A tyrosine flanked by two lysines is the landmark of this site on the target, a bacterial SpoU-type tRNA/rRNA methyltransferase domain protein. It sits on a short helix, beside a loop of mostly small residues. The binder was a 63-residue helical minibinder. All the structures and binding effects here were computed, and none was measured.

Target sequence: MRRVELLFDAIRSPYDIAHIIQIARSIDAIVYTSGKGALPFDLPKVRSKVRSWNMKSDFSEIHYDTFEEAVDDLHAKGKYLLGTSGDAKRDFFKVNLPESRDVVMVFGTEATGLTKYKQALLDGMVKLPMDERKVDFLTLPIVTSAVAYELYRQFNYLD

Starting binder: MTPEELKKILADSREEFKRHKDRMSIEFIAEDYKALSKAGKLTPEQAEAVAKFLESLKEIKKQ

Co-folded model of the target and the binder:
Amino acid sequence: MRRVELLFDAIRSPYDIAHIIQIARSIDAIVYTSGKGALPFDLPKVRSKVRSWNMKSDFSEIHYDTFEEAVDDLHAKGKYLLGTSGDAKRDFFKVNLPESRDVVMVFGTEATGLTKYKQALLDGMVKLPMDERKVDFLTLPIVTSAVAYELYRQFNYLD
Amino acid sequence: MTPEELKKILADSREEFKRHKDRMSIEFIAEDYKALSKAGKLTPEQAEAVAKFLESLKEIKKQ
């Protein structure tokens, strides 16, 4: 079974982390984090929230001290790094993913997004389509769930 | 990274900030670019371009 892989740069919200744990466990995803300011997933607030959903809170992320170290290591392991941004031109649902490489979806925070220099380090950028007349952005847990589940579908349920 | 590549990256970042200035944080953006400088990944000319870029975001925020 091909696993979904997710990289979160500078994640700082225990609320977002708890929801990311829920999604990652539901599809057996691998989670990476980057940045010295990123919060560890093993926090009391996170454990409490995850347990409130009757779910075990033991989940381990793979942390890199910097975004550049994460990109360098994942590229050295042959992975294709695809970033998300509301300003990207390519539609995530229409992008052709490499068949022979693991794909890591890359997310920034709502406060910075992925800064442009970080985007330039990646193999590509996509957006999740939305009705921009009605909403300005989707929160990180929502974007993550939509993107992660579409990859899960493509990896495990295409004929 | 060439000086031309960084110039385009900073220009694109400034335009993104204009569109989202009520949501985006200059402090967090600056942390990203300062990490590049601390890692020794910027020439002196590039570091100056980044400093000017960050000052320009402060002016956009005032508007």

In the starting model, the binder's first helix lay against the target's Lys116 and Tyr117 and reached Asp87. A connecting loop ran along the target's Glu110 to Thr112, and the second helix covered Thr112, Thr115, Tyr117 and Lys118. Each round tried one or two swaps on the best design so far.

Round 1 introduced I29P and D32E, and the predicted affinity fell. In the binder's second helix, Ile29 had rested on the target's Thr112, while Asp32 had hydrogen-bonded to Thr115 and Tyr117 and formed a salt bridge with Lys118. The variant had no reliable pose, so its contacts were unknown. Proline may have disturbed the helix, or the longer glutamate may have overshot its partners.

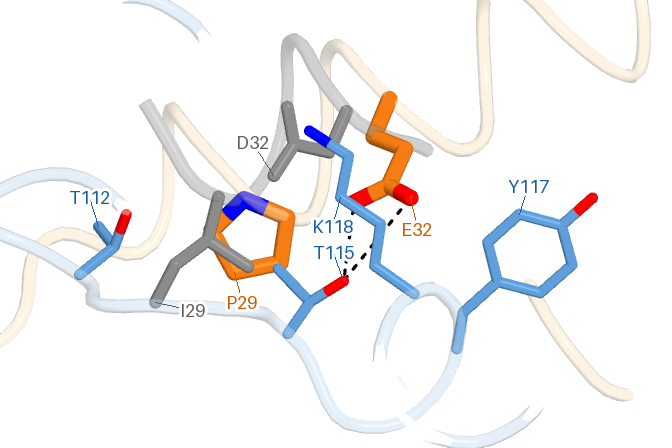
D32E and I29P near the target's Thr112, Thr115, Tyr117 and Lys118, with old side chains in gray, new ones in orange and target residues in blue. These views use one predicted model apiece and draw its polar contacts as dashes; the text goes by what most predictions agree on, which may be fewer bonds.

With R19D and Y33T in round 2, the binder was expected to bind less avidly. Its Arg19, on the first helix, had paired with the target's Asp87, and its Tyr33, on the second, had leaned on Tyr117. The model could not place the variant with confidence. Putting an acid opposite an acid and removing an aromatic ring were both plausible causes.

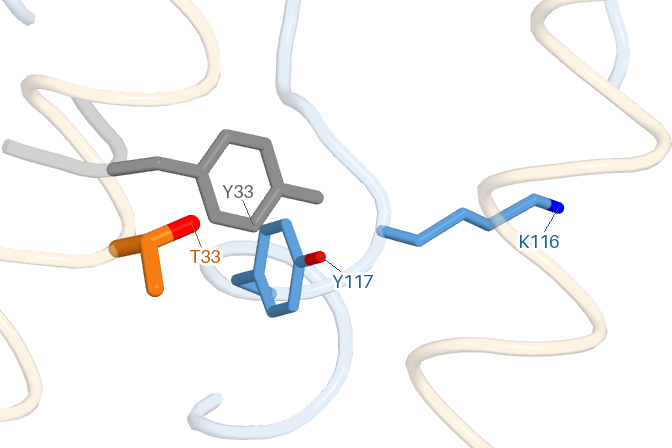
Y33T beside the target's Lys116 and Tyr117.

Once S13N and M24L were made in round 3, the modelled grip was looser than that of the starting design. The binder's Ser13, on the first helix, had touched the target's Lys116, and Met24 in the loop had lain against Thr112. Both swaps were modest, yet no dependable complex emerged, and the contacts did not say why.

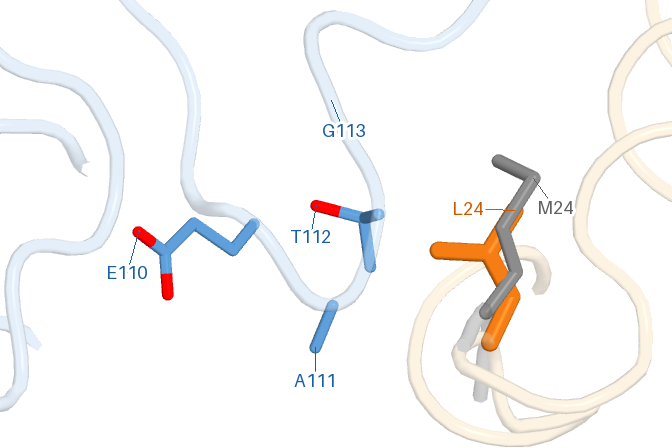
M24L, laid onto the earlier design's pose, near the target's Glu110 to Gly113.

Round 4 made H20W and R23A, and predicted binding went down. In the binder's loop, His20 had hydrogen-bonded to the target's Asp87, while Arg23 had bonded to the Glu110 backbone and packed against Phe137. The pose became uncertain. Alanine has no side-chain donor to offer, and tryptophan may have been too bulky, but the two effects could not be separated.

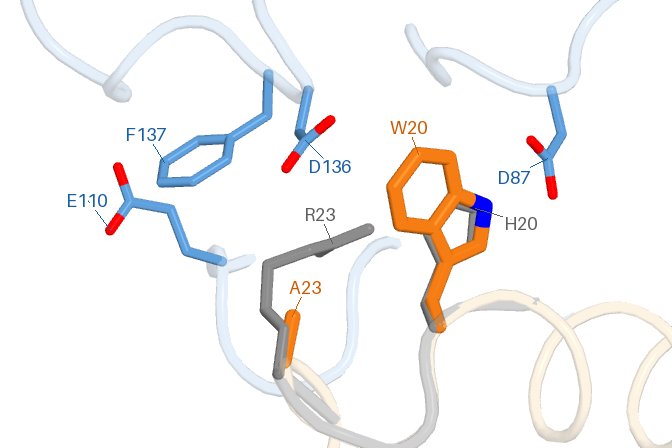
H20W and R23A, laid onto the earlier design's pose, with the target's Asp87, Glu110, Asp136 and Phe137.

With F28E alone in round 5, computed affinity dropped. Phe28, on the binder's second helix, had covered the target's Arg12, Ala111 and Thr112. A glutamate might in principle pair with that arginine, but no convincing pose appeared. The patch probably suited a broad nonpolar ring better than a charge that is costly to strip of water.

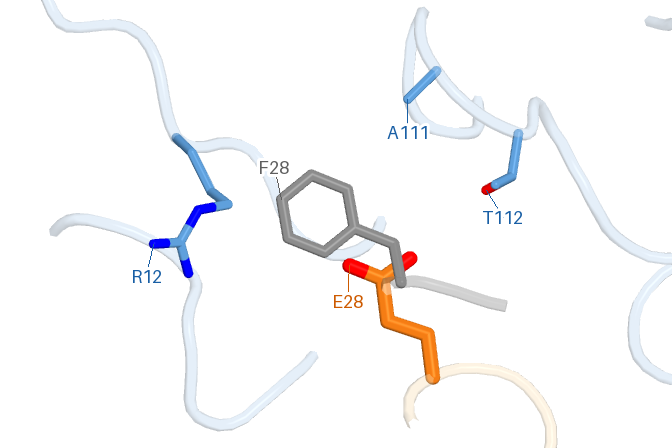
F28E among the target's Arg12, Ala111 and Thr112.

Round 6 tried Y33F, and the prediction was for less avid binding. The binder's Tyr33 had packed against the target's Tyr117, and phenylalanine kept the ring while dropping only the hydroxyl. Even so, the docking became unreliable. That suggested a role for the hydroxyl, although the starting model showed no hydrogen bond from it to the target.

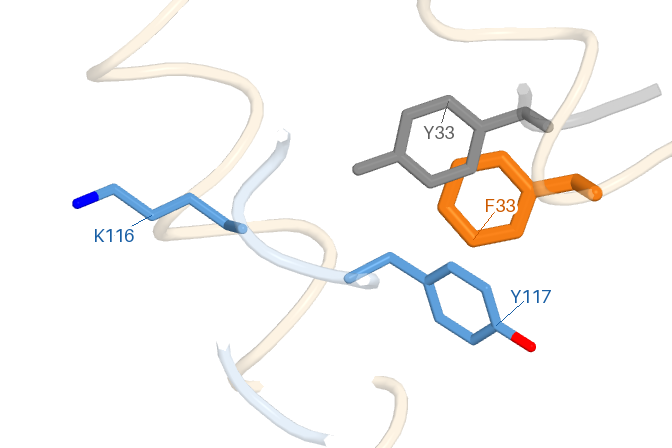
Y33F next to the target's Lys116 and Tyr117.

R19H and I29L, in round 7, loosened the predicted grip. Histidine is shorter than arginine and mostly neutral, so it would struggle to keep the binder's salt bridge to the target's Asp87. Leucine would present a different shape to Thr112 than isoleucine had. Without a trustworthy pose, neither could be singled out.

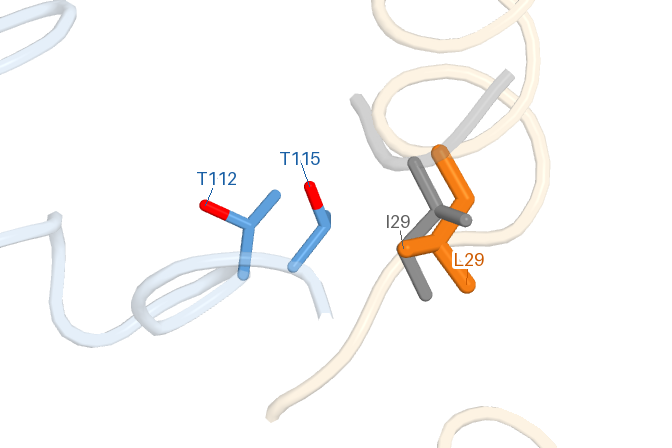
I29L, laid onto the earlier design's pose, near the target's Thr112 and Thr115.

When M24I was made in round 8, modelled binding declined. The flexible Met24 in the binder's loop had rested on the target's Thr112, and the isoleucine version found no clear binding position. Leucine had also been part of a setback here, so branched side chains may have fitted this loop poorly.

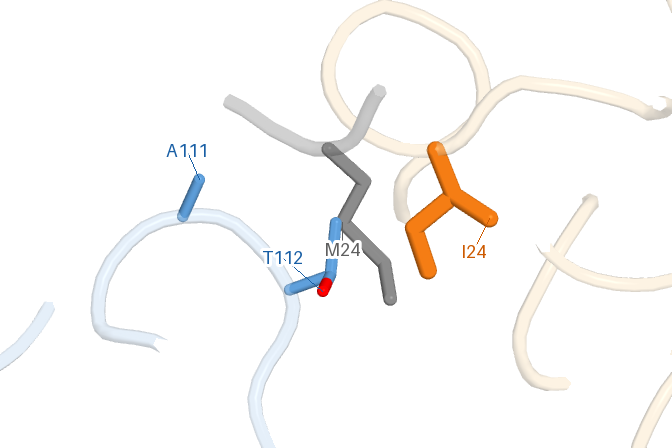
M24I beside the target's Ala111 and Thr112.

With S13T and E31I introduced in round 9, predicted affinity fell. Threonine added a methyl group where the binder's Ser13 had met the target's Lys116. Isoleucine removed the charge by which Glu31, on the second helix, had paired with the target's Arg12. Either might have accounted for the poorly defined complex.

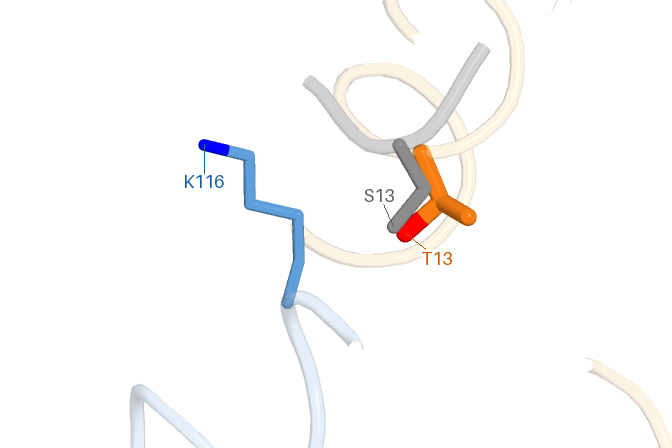
S13T next to the target's Lys116.

With Y33N and L36I in round 10, the binder looked set to bind less avidly in the model. Its Tyr33 and Leu36, a helical turn apart, had both pressed on the target's Tyr117. Shrinking one and reshaping the other probably spoiled that packing, though the pose was too uncertain to confirm it.

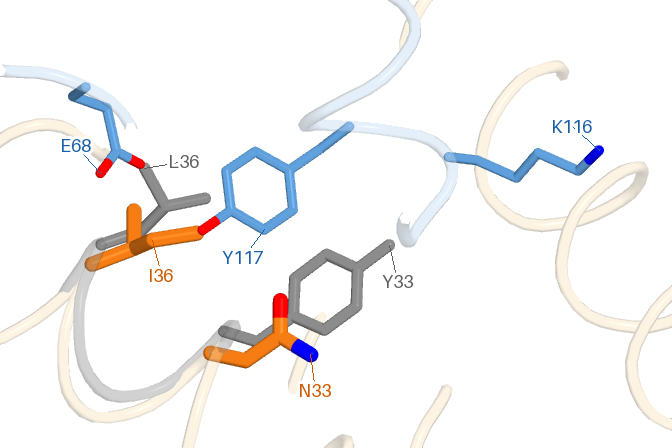
Y33N and L36I, laid onto the earlier design's pose, with the target's Glu68, Lys116 and Tyr117.

Once S13D and H20K were made in round 11, the computed grip weakened. On paper both charges were complementary, with the binder's new aspartate near the target's Lys116 and its new lysine replacing the histidine that had bonded to Asp87. No credible pose resulted, so matching charges was apparently not enough. The starting design remained the best design so far.

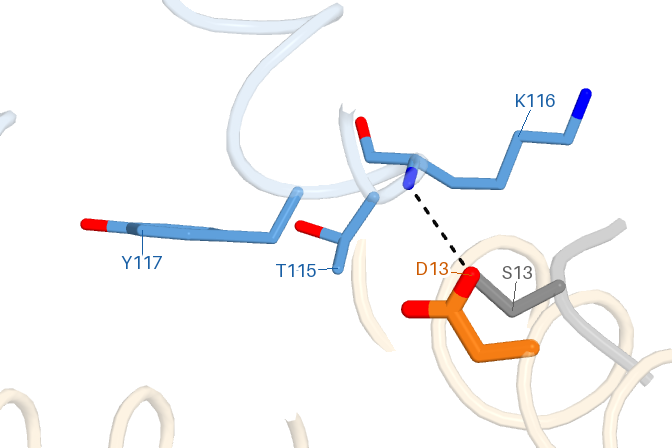
S13D near the target's Thr115, Lys116 and Tyr117.

Round 12 made S13Q, and predicted binding went up sharply. Where the binder's serine had only touched the target's Lys116, glutamine packed against both Thr115 and Lys116 and hydrogen-bonded to the Lys116 backbone. Its length probably let the amide reach a partner that serine could not. Asparagine, threonine and aspartate are also shorter, although each had been tried only alongside another swap.

Elsewhere, the binder's Glu16 settled against the target's Asp87 and its Tyr33 gained a hydrogen bond to the Tyr117 backbone, while Met24 lost its contact with Thr112. S13Q was carried forward.

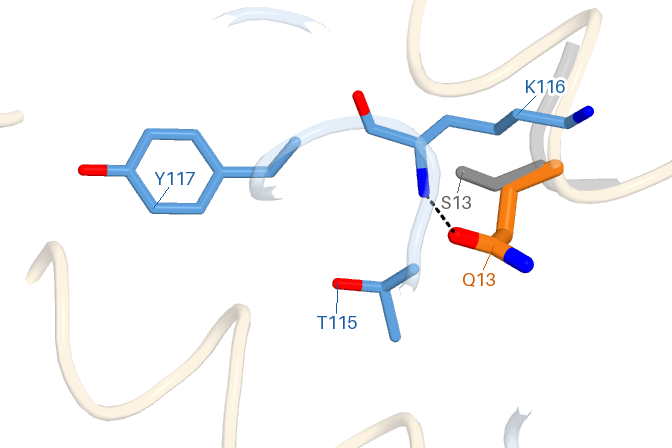
S13Q with the target's Thr115, Lys116 and Tyr117.

With S37N and E55A added in round 13, predicted affinity rose by a wide margin. These positions, on the binder's second and third helices, made no lasting contact with the target before or after. The interface shifted nonetheless. The binder's Ile9 picked up the target's Ala120, Ser25 moved its backbone hydrogen bond from Ala111 to Thr112, Phe28 traded Arg12 for Ala10, and Gln13 let go of Thr115.

An indirect effect on the binder's fold was possible, since alanine favors helices, but the contacts did not explain the size of the gain or which swap produced it. Both were kept, giving a new best design so far.

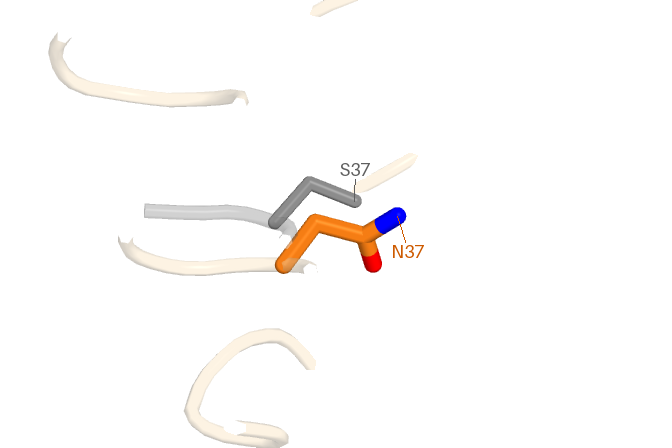
S37N, with no target residue close enough to be drawn.

With R23K and F28Q in round 14, the binder was expected to bind far less avidly. Its Arg23 had been bonding to the backbone of the target's Glu110 and Ala111, which lysine merely grazed. Phe28 had spanned Ala10, Thr109, Thr112 and Thr115, whereas glutamine kept only Thr112. Ser25 also slipped back from Thr112 to Ala111. Both swapped positions lost contacts, so both may have contributed.

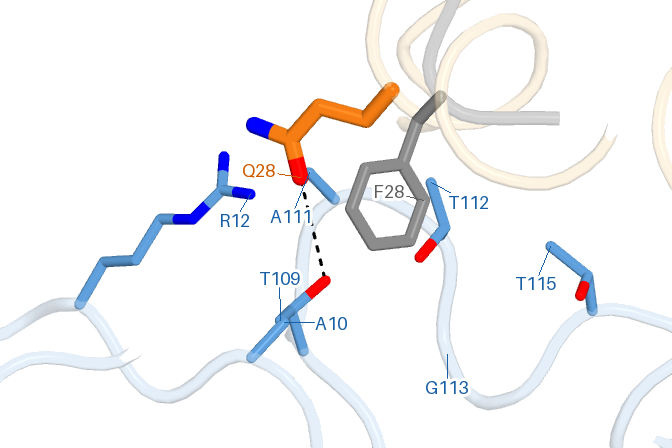
F28Q amid the target's Ala10, Arg12, Thr109, Thr112 and Thr115.

Once Q13S and R23K were made in round 15, the modelled grip was much looser than that of the best design so far. The binder's restored serine still touched the target's Lys116 but lost the backbone hydrogen bond. Lys23 formed a salt bridge with the target's Asp136 in place of arginine's backbone bonds. The binder also lost the Glu16 salt bridge to Lys116 and the Ser25 bond to Thr112. The new charge pair evidently did not make up for all this.

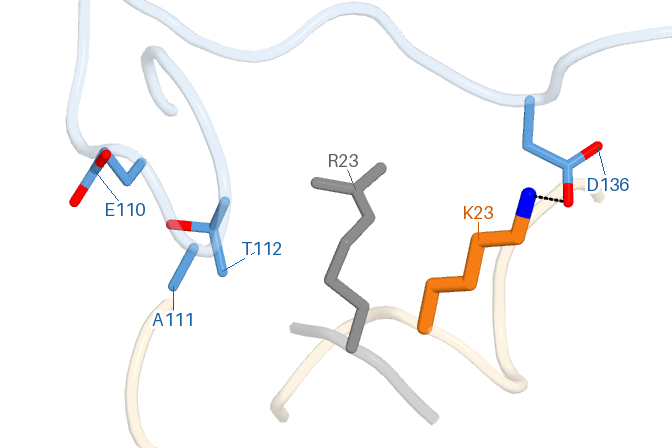
R23K near the target's Glu110, Ala111, Thr112 and Asp136.

Round 16 made L36E, and computed binding went down steeply. The binder's Leu36 had given the target's Tyr117 a nonpolar surface to lie against, and the glutamate variant could not be docked reliably. A carboxylate was probably a poor partner for that ring, and the target's nearby Glu68 may have repelled it.

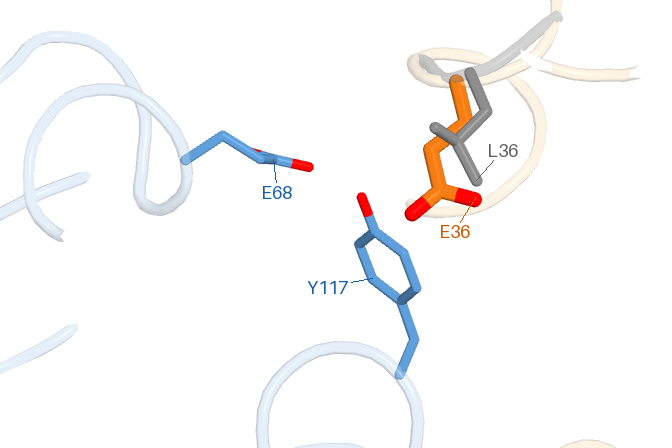
L36E, laid onto the earlier design's pose, with the target's Glu68 and Tyr117.

With E16M introduced in round 17, predicted affinity fell heavily. Glu16, on the binder's first helix, had formed a salt bridge with the target's Lys116 while sitting close to the like-charged Asp87. Methionine removed both the attraction and the repulsion, and no firm pose survived. The salt bridge seemed to be worth more than the acidic neighbor cost.

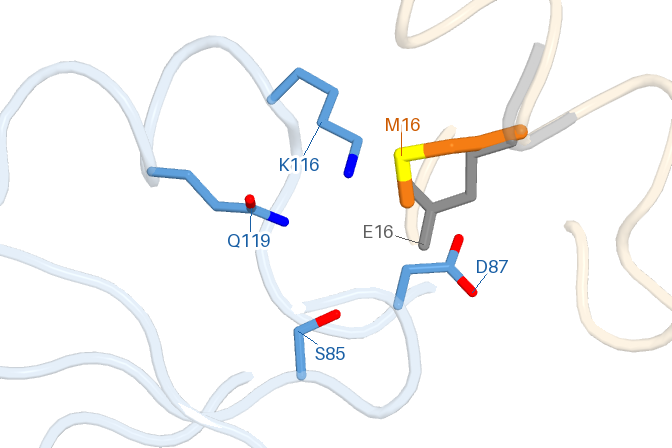
E16M, laid onto the earlier design's pose, near the target's Ser85, Asp87, Lys116 and Gln119.

With R23L in round 18, the forecast was for much less avid binding. Leucine's side chain could not replace the hydrogen bonds from the binder's Arg23 to the backbone of the target's Glu110 and Ala111, and the pose was left in doubt. Along with the paired alanine and lysine swaps, this suggested that the spot called for arginine's long reach and multiple donors.

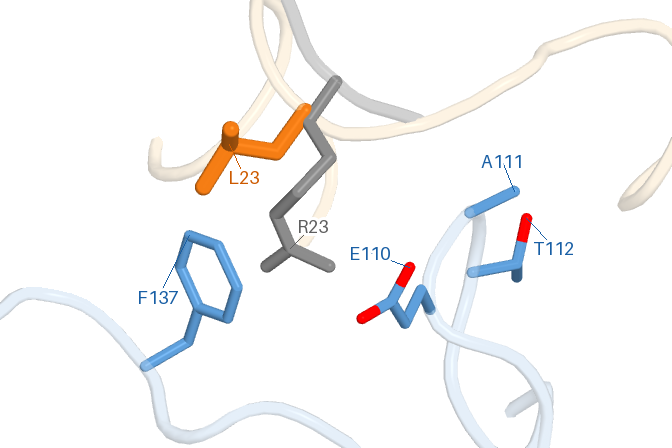
R23L beside the target's Glu110, Ala111, Thr112 and Phe137.

The best design overall came from round 13 and carried S13Q, S37N and E55A. It had a confidently modelled interface and was predicted to bind far better than the start.

Final binder: MTPEELKKILADQREEFKRHKDRMSIEFIAEDYKALNKAGKLTPEQAEAVAKFLASLKEIKKQ

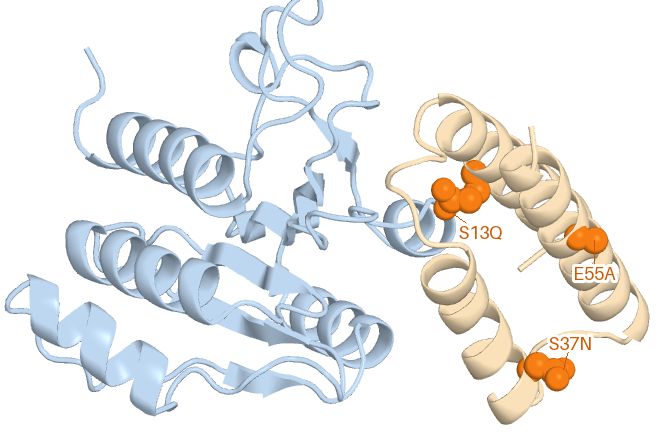
The whole final complex, with the target in pale blue, the binder in pale orange and the side chains that differ from the start as orange spheres.

For this target, the predictions favored long polar side chains that reach exposed backbone: binder Gln13 for the target's Lys116, and binder Arg23 for Glu110 and Ala111. They favored an aromatic ring at binder position 28, over Ala10, Thr109, Thr112 and Thr115, and nonpolar packing on Tyr117 from Leu36, joined by the untested Ile9. They also favored an acid at position 16 to pair with Lys116. The binder's Arg19 and Asp32 held salt bridges to Asp87 and Lys118, though they were only ever changed alongside other residues.

The predictions argued against acids at binder positions 28 and 36, against nonpolar replacements at 16 and 23, and against assuming that conservative swaps such as Y33F or M24I are harmless. They also favored keeping Asn37 and Ala55 as a pair, even though neither had a steady contact with the target.